# Nanobody design against a DUF1176 domain-containing protein

The target was a DUF1176 domain-containing protein from Pseudomonadota.

Target sequence: MRRILASAFVTLAAPALAQTPPDTAKAVQVFSAAFADTCSGAFLEDGALIHEPQRFDVLAPSDWGEPAPVVVWQFWCGAGAYNIQHLFLIHTDYRGIHPAALPAPELRVENEDPEDFESPVKSIDIIGWTASVLAINAEFDPDRLEIRETGYWRGIGDASNTAVWRLVNEGFRLMRYDVDASYDGEVNPVTLVSFE

Starting nanobody: EVQLLESGGGEVQPGGSLRLSCAASGFTISSYAMSWYRQAPGKQREWVSTIIFEDITKYAESVKGRFTISRDNAKNTLYLQMSSLRAEDTAVYYCAASRGRDLEDDEPDYWGQGTLVTVKP

Co-folded model of the target and the binder:
Amino acid sequence: MRRILASAFVTLAAPALAQTPPDTAKAVQVFSAAFADTCSGAFLEDGALIHEPQRFDVLAPSDWGEPAPVVVWQFWCGAGAYNIQHLFLIHTDYRGIHPAALPAPELRVENEDPEDFESPVKSIDIIGWTASVLAINAEFDPDRLEIRETGYWRGIGDASNTAVWRLVNEGFRLMRYDVDASYDGEVNPVTLVSFE
Amino acid sequence: EVQLLESGGGEVQPGGSLRLSCAASGFTISSYAMSWYRQAPGKQREWVSTIIFEDITKYAESVKGRFTISRDNAKNTLYLQMSSLRAEDTAVYYCAASRGRDLEDDEPDYWGQGTLVTVKP
Repeated sequence: MRRILASAFVTLAAPALAQTPPDTAKAVQVFSAAFADTCSGAFLEDGALIHEPQRFDVLAPSDWGEPAPVVVWQFWCGAGAYNIQHLFLIHTDYRGIHPAALPAPELRVENEDPEDFESPVKSIDIIGWTASVLAINAEFDPDRLEIRETGYWRGIGDASNTAVWRLVNEGFRLMRYDVDASYDGEVNPVTLVSFE
Repeated sequence: EVQLLESGGGEVQPGGSLRLSCAASGFTISSYAMSWYRQAPGKQREWVSTIIFEDITKYAESVKGRFTISRDNAKNTLYLQMSSLRAEDTAVYYCAASRGRDLEDDEPDYWGQGTLVTVKP
């Protein structure tokens, strides 16, 4: 008699173990290890964070299949006089915990008087694209899956930029970039990038 | 000559309230980001709150919902209304003004002398 248990012994491959999202303590370890110098203002003298990160558990769209689970952590990185710096870590099943890369245009602004940055703006040109791990005065909207940034170029906030990134394909896609490069005491932004 | 002069500090019981004032002279506060910083004994100075044009306000997470920054441009005076005070709010509070030119020029240009706030244990 062949042990009938031997045919039940043909184990179907167990499904791949569902990955448990890591806890916030792991994200804090990654932030402390990788960004202590960049975000030195985020730490007390004993190495503890001044501010606990915000956590968002979301389902993000994918062009390649079903929506994927993503955990987003927003860390306070530091504050200047008028801009708060944030750093976003995300967890995805394939890459684990890693910093969000936030692509944005790099600009060249020409003023009517090149020796007077407060003179009227003559032109604004995109000269390239760079990704940053820092976002300024940032907020994550978990319903829209968007990071929104507002960067003040000076303390009264007339010269400024805004940016919106959408979480898709396990990364952040730039959806909008507005700029006011005029140091004129008014806020009149122009849109350089807009997608739906 | 630019001057920032804080007042309104003192001793208070936990859960109490204080209002700090910062009188500015030598410049117009509406042309600057106006901020409060604090420094507890033996600790680094930390940012508390900032107000910029059109009264857009920002707060450190540790004070959000308890502190309110405001200003009176006609009196050239900045305020910090503090409520629900806790022992960890004990510090010297500084007024600061920042003009800047770009995202990287974010240090305050002018500082006040500070006013002591003590929240009793």

The site comprised target loops and adjoining strands, chiefly Ala79 to Ile84 and Gly151 to Gly157, along with Phe117, Glu118, Asn137 and Tyr183. It offered aromatic side chains for packing and exposed backbone for hydrogen bonds.

All structures and binding effects described here were computed, not measured. Numbering runs sequentially along each chain and follows no antibody scheme. Each mutant was made from and compared with the running best, initially the starting nanobody.

## K58Y

Lys58 in the binder's CDR2, which rested against target Asn137, became tyrosine. Predicted binding was essentially unchanged, and lysine stayed. The ring kept Asn137, reached Ile84 and Tyr152, and hydrogen-bonded to the latter, so extra contacts alone brought no advantage.

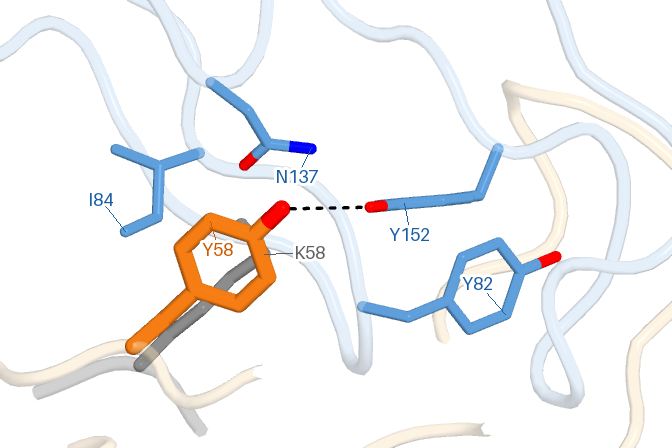
K58Y, with the old side chain gray, the new one orange, and target Tyr82, Ile84, Asn137 and Tyr152 blue. The close-ups each come from a single predicted structure, whose polar contacts are dashed; the text goes by what most predictions agree on, which may be fewer bonds.

## Y32F + S35D

In CDR1, Tyr32 grazed target Gly155 and Ile156, while Ser35 hydrogen-bonded to the backbone of target Ala81. Changing both was predicted to impair binding. No reliable pose emerged. Aspartate may have suited that backbone poorly, but neither change was tested alone.

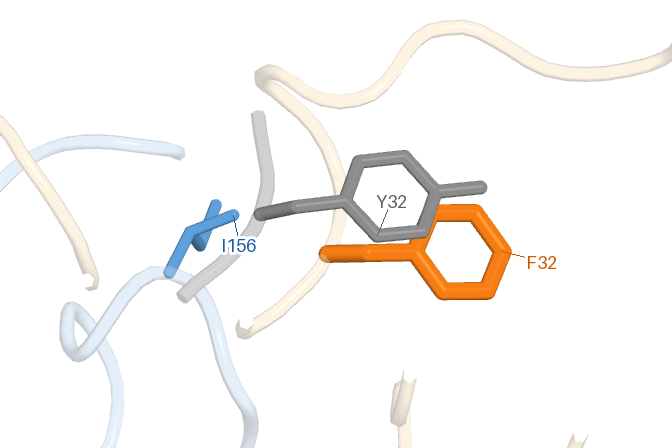
Y32F beside target Ile156.

## K58R + G100L

This mutant replaced Lys58, next to target Asn137, and CDR3 Gly100, which brushed target Tyr82, Trp153 and Arg154. It was expected to reduce affinity sharply and could not be placed with confidence. Since arginine preserved the charge, crowding by leucine seemed the likelier cause.

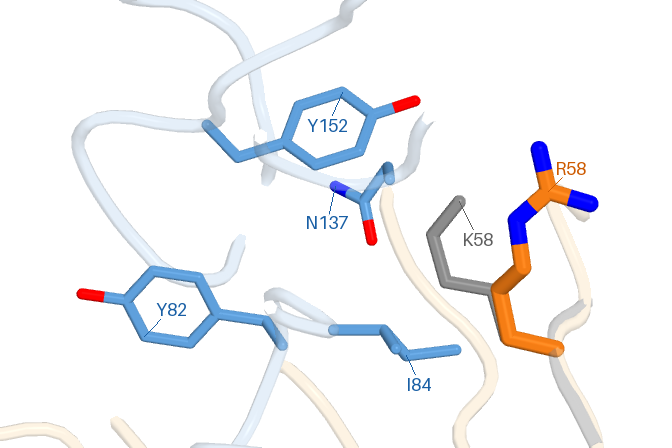
K58R laid onto the earlier design's pose, with target Tyr82, Ile84, Asn137 and Tyr152.

## D102M

Methionine replaced CDR3 Asp102, whose backbone hydrogen-bonded to target Tyr82 and Trp153. The change was predicted to impair binding and left the pose uncertain. Methionine has the same backbone groups, so aspartate may have helped by shaping the loop.

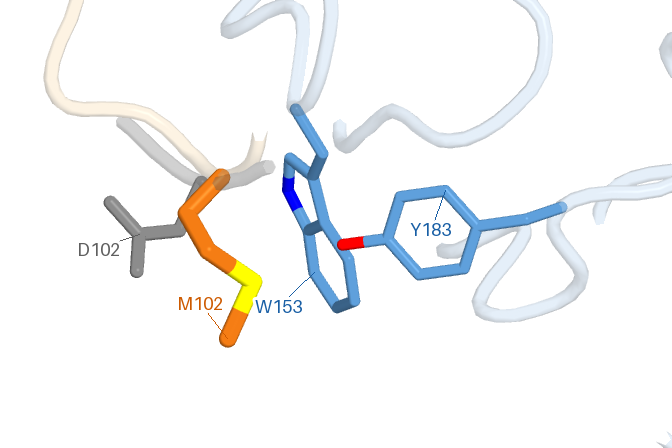
D102M with target Trp153 and Tyr183.

## D105S

CDR3 Asp105, also bonded through its backbone to target Tyr82, became serine. Reduced affinity was expected. Without a dependable pose, contacts could not explain why, but being small and polar was apparently insufficient here.

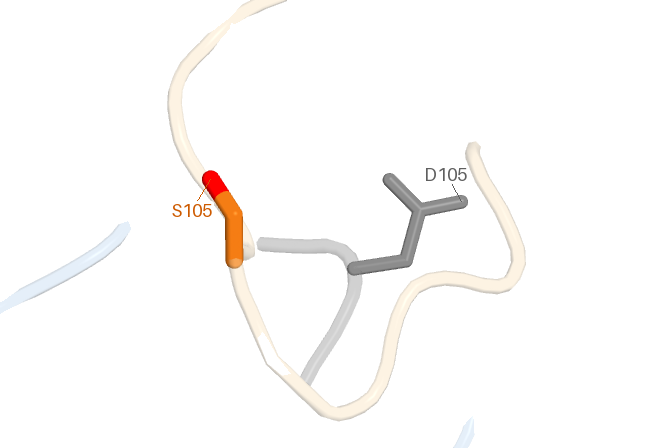
D105S, with no target residue near enough to draw.

## G100D + L103Y

Binder Gly100 met the target only lightly, whereas Leu103 lay against target Gly151, Tyr152 and Trp153. Together the changes were predicted to impair binding. The new contacts were unresolved; either the added charge or the larger ring might have disturbed CDR3.

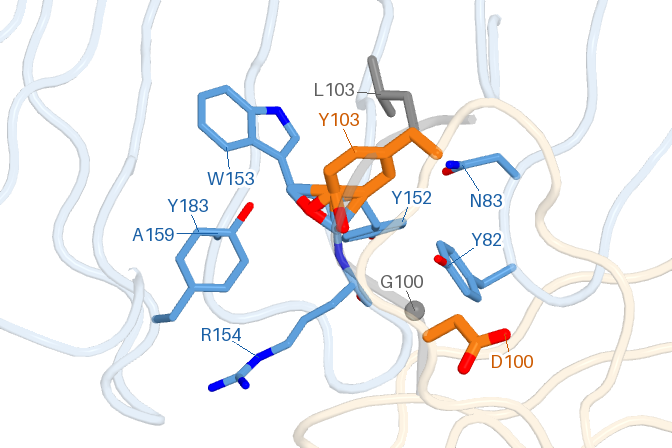
G100D + L103Y among target residues including Tyr82, Tyr152, Trp153 and Arg154.

## S31F + R101M

CDR1 Ser31 skimmed target Ile156, and CDR3 Arg101 leaned on target Phe117 while its backbone bonded to Tyr183. Replacing both was expected to reduce affinity greatly. No trustworthy pose resulted. Arginine often pairs well with aromatic rings, so its loss may have mattered, as may the bulk at position 31.

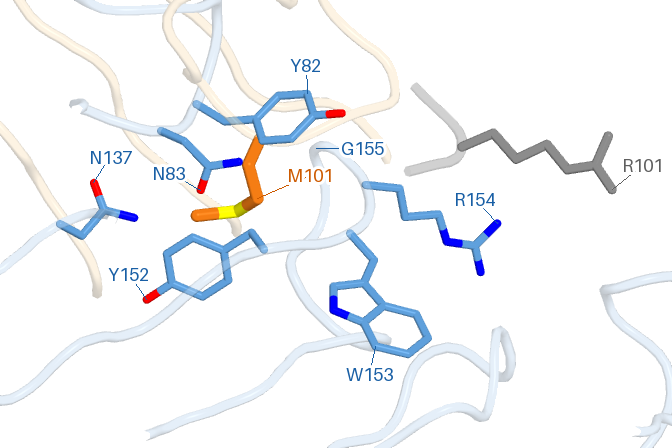
R101M laid onto the earlier design's pose, with target residues including Tyr82, Tyr152 and Trp153.

## K58L

Binder Lys58, still against target Asn137, became leucine. This was predicted to improve binding, and the mutant became the running best. Leu58 packed against target Tyr82. Because tyrosine had brought no gain, the benefit probably reflected the fit of a compact, nonpolar side chain more than the removal of charge.

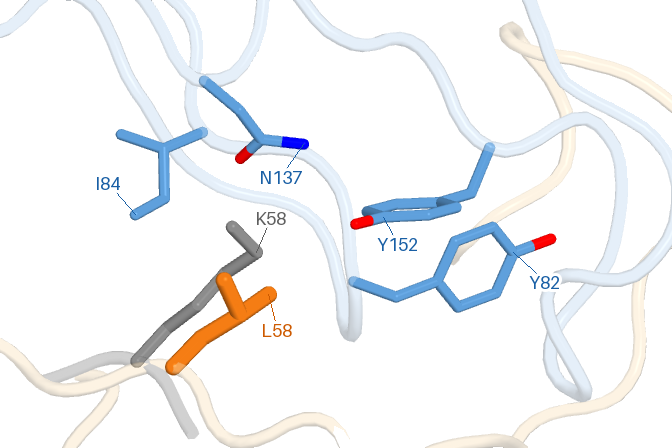
K58L with target Tyr82, Ile84, Asn137 and Tyr152.

## D105M

With Leu58 in place, methionine replaced binder Asp105, whose backbone bonded to target Tyr82. The prediction was impaired binding. Met105 reached target Gly78, Ala79, Gly80 and Gln85, but binder Asp106 lost its contacts with Gly80 and Ala81, and binder Pro108 left Ala81. The new packing seemed to come at the expense of the neighbouring loop residues.

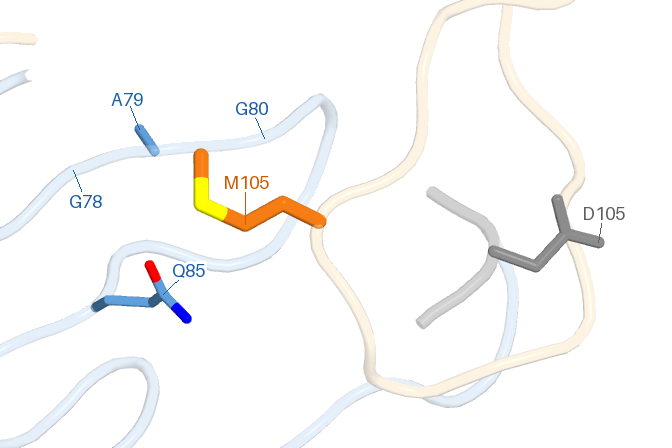
D105M, with the old binder laid onto the new pose, near target Gly78, Ala79, Gly80 and Gln85.

## I52V + D106L

CDR2 Ile52 touched target Tyr152; CDR3 Asp106 packed against target Gly80 and Tyr82 and hydrogen-bonded to the backbone of Ala81 and Asn83. The double change was expected to reduce affinity. Val52 retained Tyr152, but Leu106 only grazed Ala81, and contacts around Tyr82 rearranged. Losing the hydrogen bonds at 106 was a plausible cause, though not an isolated one.

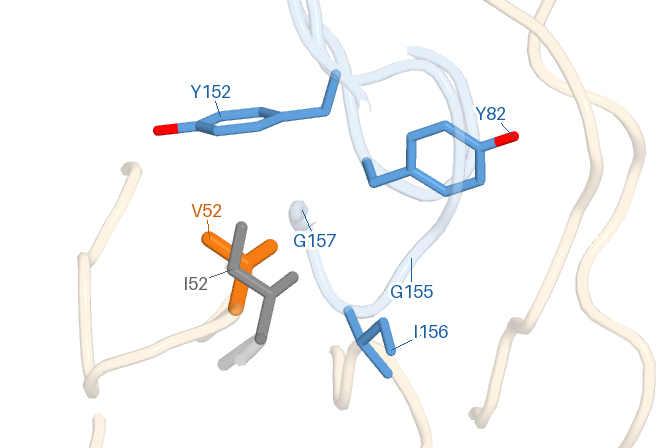
I52V with target Tyr82, Tyr152, Gly155, Ile156 and Gly157.

## G100Q

Glutamine replaced binder Gly100, which lightly touched target Tyr82, Trp153 and Arg154. This was predicted to impair binding. Gln100 made little contact itself, and despite some gains nearby, binder Arg99 and Arg101 lost their backbone bonds to target Gly155 and Tyr183, respectively. Glycine probably allowed a loop shape that larger residues disfavored, consistent with both earlier mutants involving it.

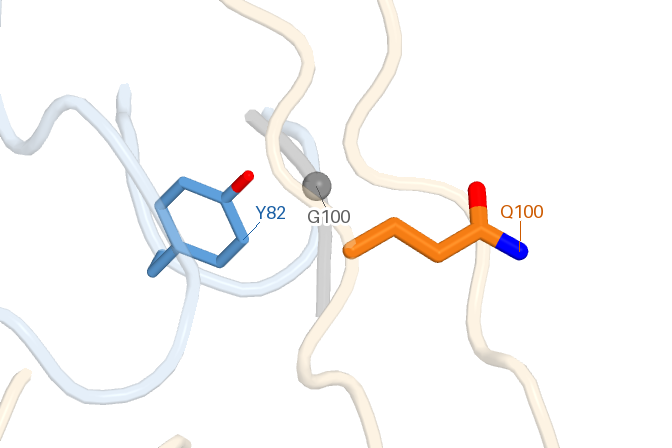
G100Q beside target Tyr82.

## D105G + D106I

Both binder aspartates facing the target's Gly80 to Asn83 loop were replaced. A large reduction in affinity was expected, and no pose was convincing. Glycine may have loosened CDR3, while isoleucine offered no side-chain hydrogen bonds.

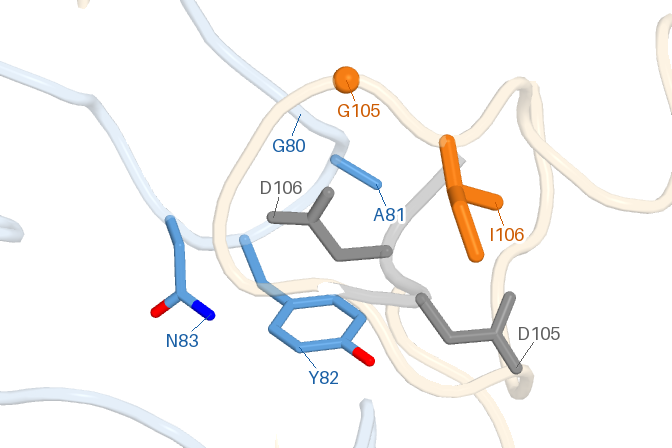
D105G + D106I laid onto the earlier design's pose, with target Gly80, Ala81, Tyr82 and Asn83.

## F53N + D106E

CDR2 Phe53 shared a backbone hydrogen bond with target Ile156 and packed against Ile156, Gly157 and Gly185 to Val187. Binder Asp106 held the target's Gly80 to Asn83 loop. The pair of changes was predicted to improve binding greatly, and joined Leu58 in the running best.

Asn53 had no stable target contact. Glu106 lay along Gly80 to Asn83, hydrogen-bonding to the backbone of Ala81, Tyr82 and Asn83 and to the Asn83 side chain. Binder Ile52, Ile56 and Leu58 gained contacts with target Tyr82, Tyr152 and Ile84, respectively, while Pro108 left Ala81. Glutamate's longer reach may have seated its carboxylate among the loop's amides, and removing phenylalanine may have let CDR2 settle. Their contributions were not separated.

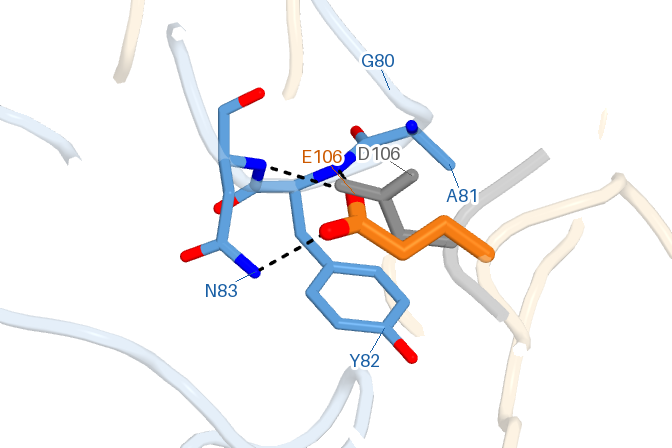
D106E with target Gly80, Ala81, Tyr82 and Asn83.

## L103P

Binder Leu103, now against target Gly151 and Trp153, became proline. The change was expected to reduce affinity. Pro103 merely brushed Tyr152 and Trp153, suggesting that its short, rigid ring could not supply leucine's packing.

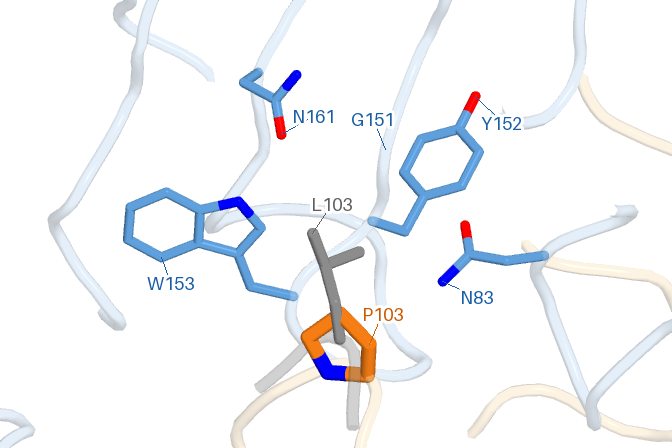
L103P with target Asn83, Gly151, Tyr152, Trp153 and Asn161.

## E54R

CDR2 Glu54, which had no persistent target contact, became arginine. Binding was predicted to be severely impaired. Arg54 grazed target Gly185 and Val187; binder Asn53 gained target Ile156, while Ile52 lost both Ile156 and Tyr82. Reversing the charge may have shifted CDR2, although these contacts hardly explained so large an effect.

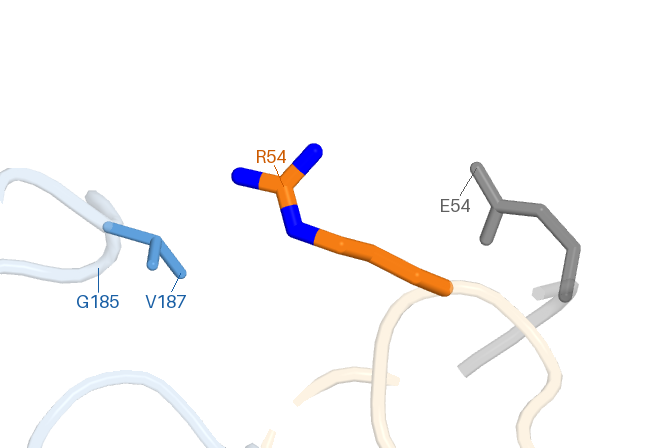
E54R near target Gly185 and Val187.

## I52L

Leucine replaced binder Ile52, which sat against target Tyr82, Tyr152 and Ile156. Expected affinity stayed about level, and isoleucine was retained. Leu52 kept both tyrosines and traded Ile156 for Gly155, so either isomer apparently filled the space.

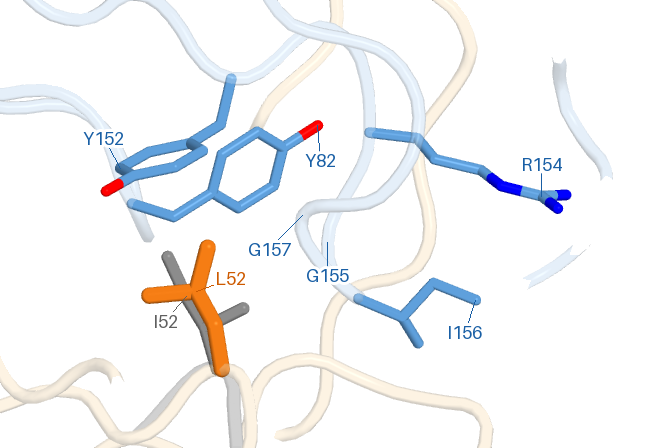
I52L with target residues including Tyr82, Tyr152, Gly155 and Ile156.

## K58L + F53N + D106E

The best design overall carried these three changes and was expected to enhance affinity greatly over the start. Its interface was modelled with moderate confidence.

Final nanobody: EVQLLESGGGEVQPGGSLRLSCAASGFTISSYAMSWYRQAPGKQREWVSTIINEDITLYAESVKGRFTISRDNAKNTLYLQMSSLRAEDTAVYYCAASRGRDLEDEEPDYWGQGTLVTVKP

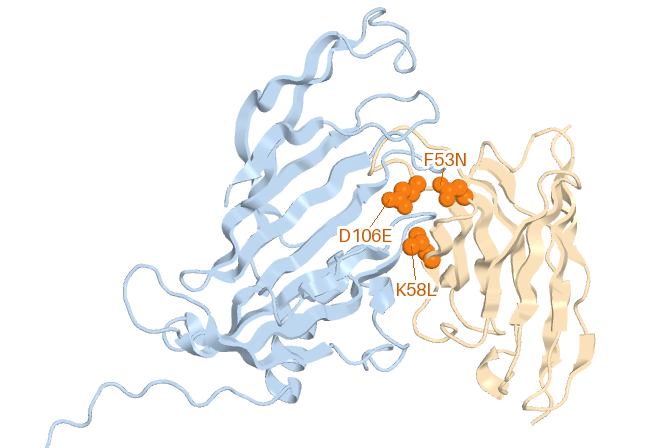
The final complex, with the target pale blue, the binder pale orange and the changed side chains as orange spheres.

## What this target wants from a binder

The predictions favored hydrogen bonds to the target's Gly80 to Asn83 loop, supplied by binder Ser35, Thr50 and Glu106, the last introduced together with Asn53. Beside these, they favored nonpolar packing around target Tyr82, Ile84 and Tyr152: leucine at binder position 58 and isoleucine or leucine at 52, supported by the unvaried Trp47 and Ile56.

In CDR3, the favored design kept Gly100, Asp102 and Asp105, probably for loop shape, and Leu103 against target Trp153. Binder Arg99 formed a salt bridge with target Glu118, and Arg101 rested on target Phe117.

The predictions disfavored larger residues at 100, the replacements tried for Asp102 and Asp105, proline at 103 and arginine at 54. Hydrophobic residues at 106 also fared poorly, though they were tested only alongside other changes. Positions with little direct contact, such as 54 and 100, were not necessarily free to vary.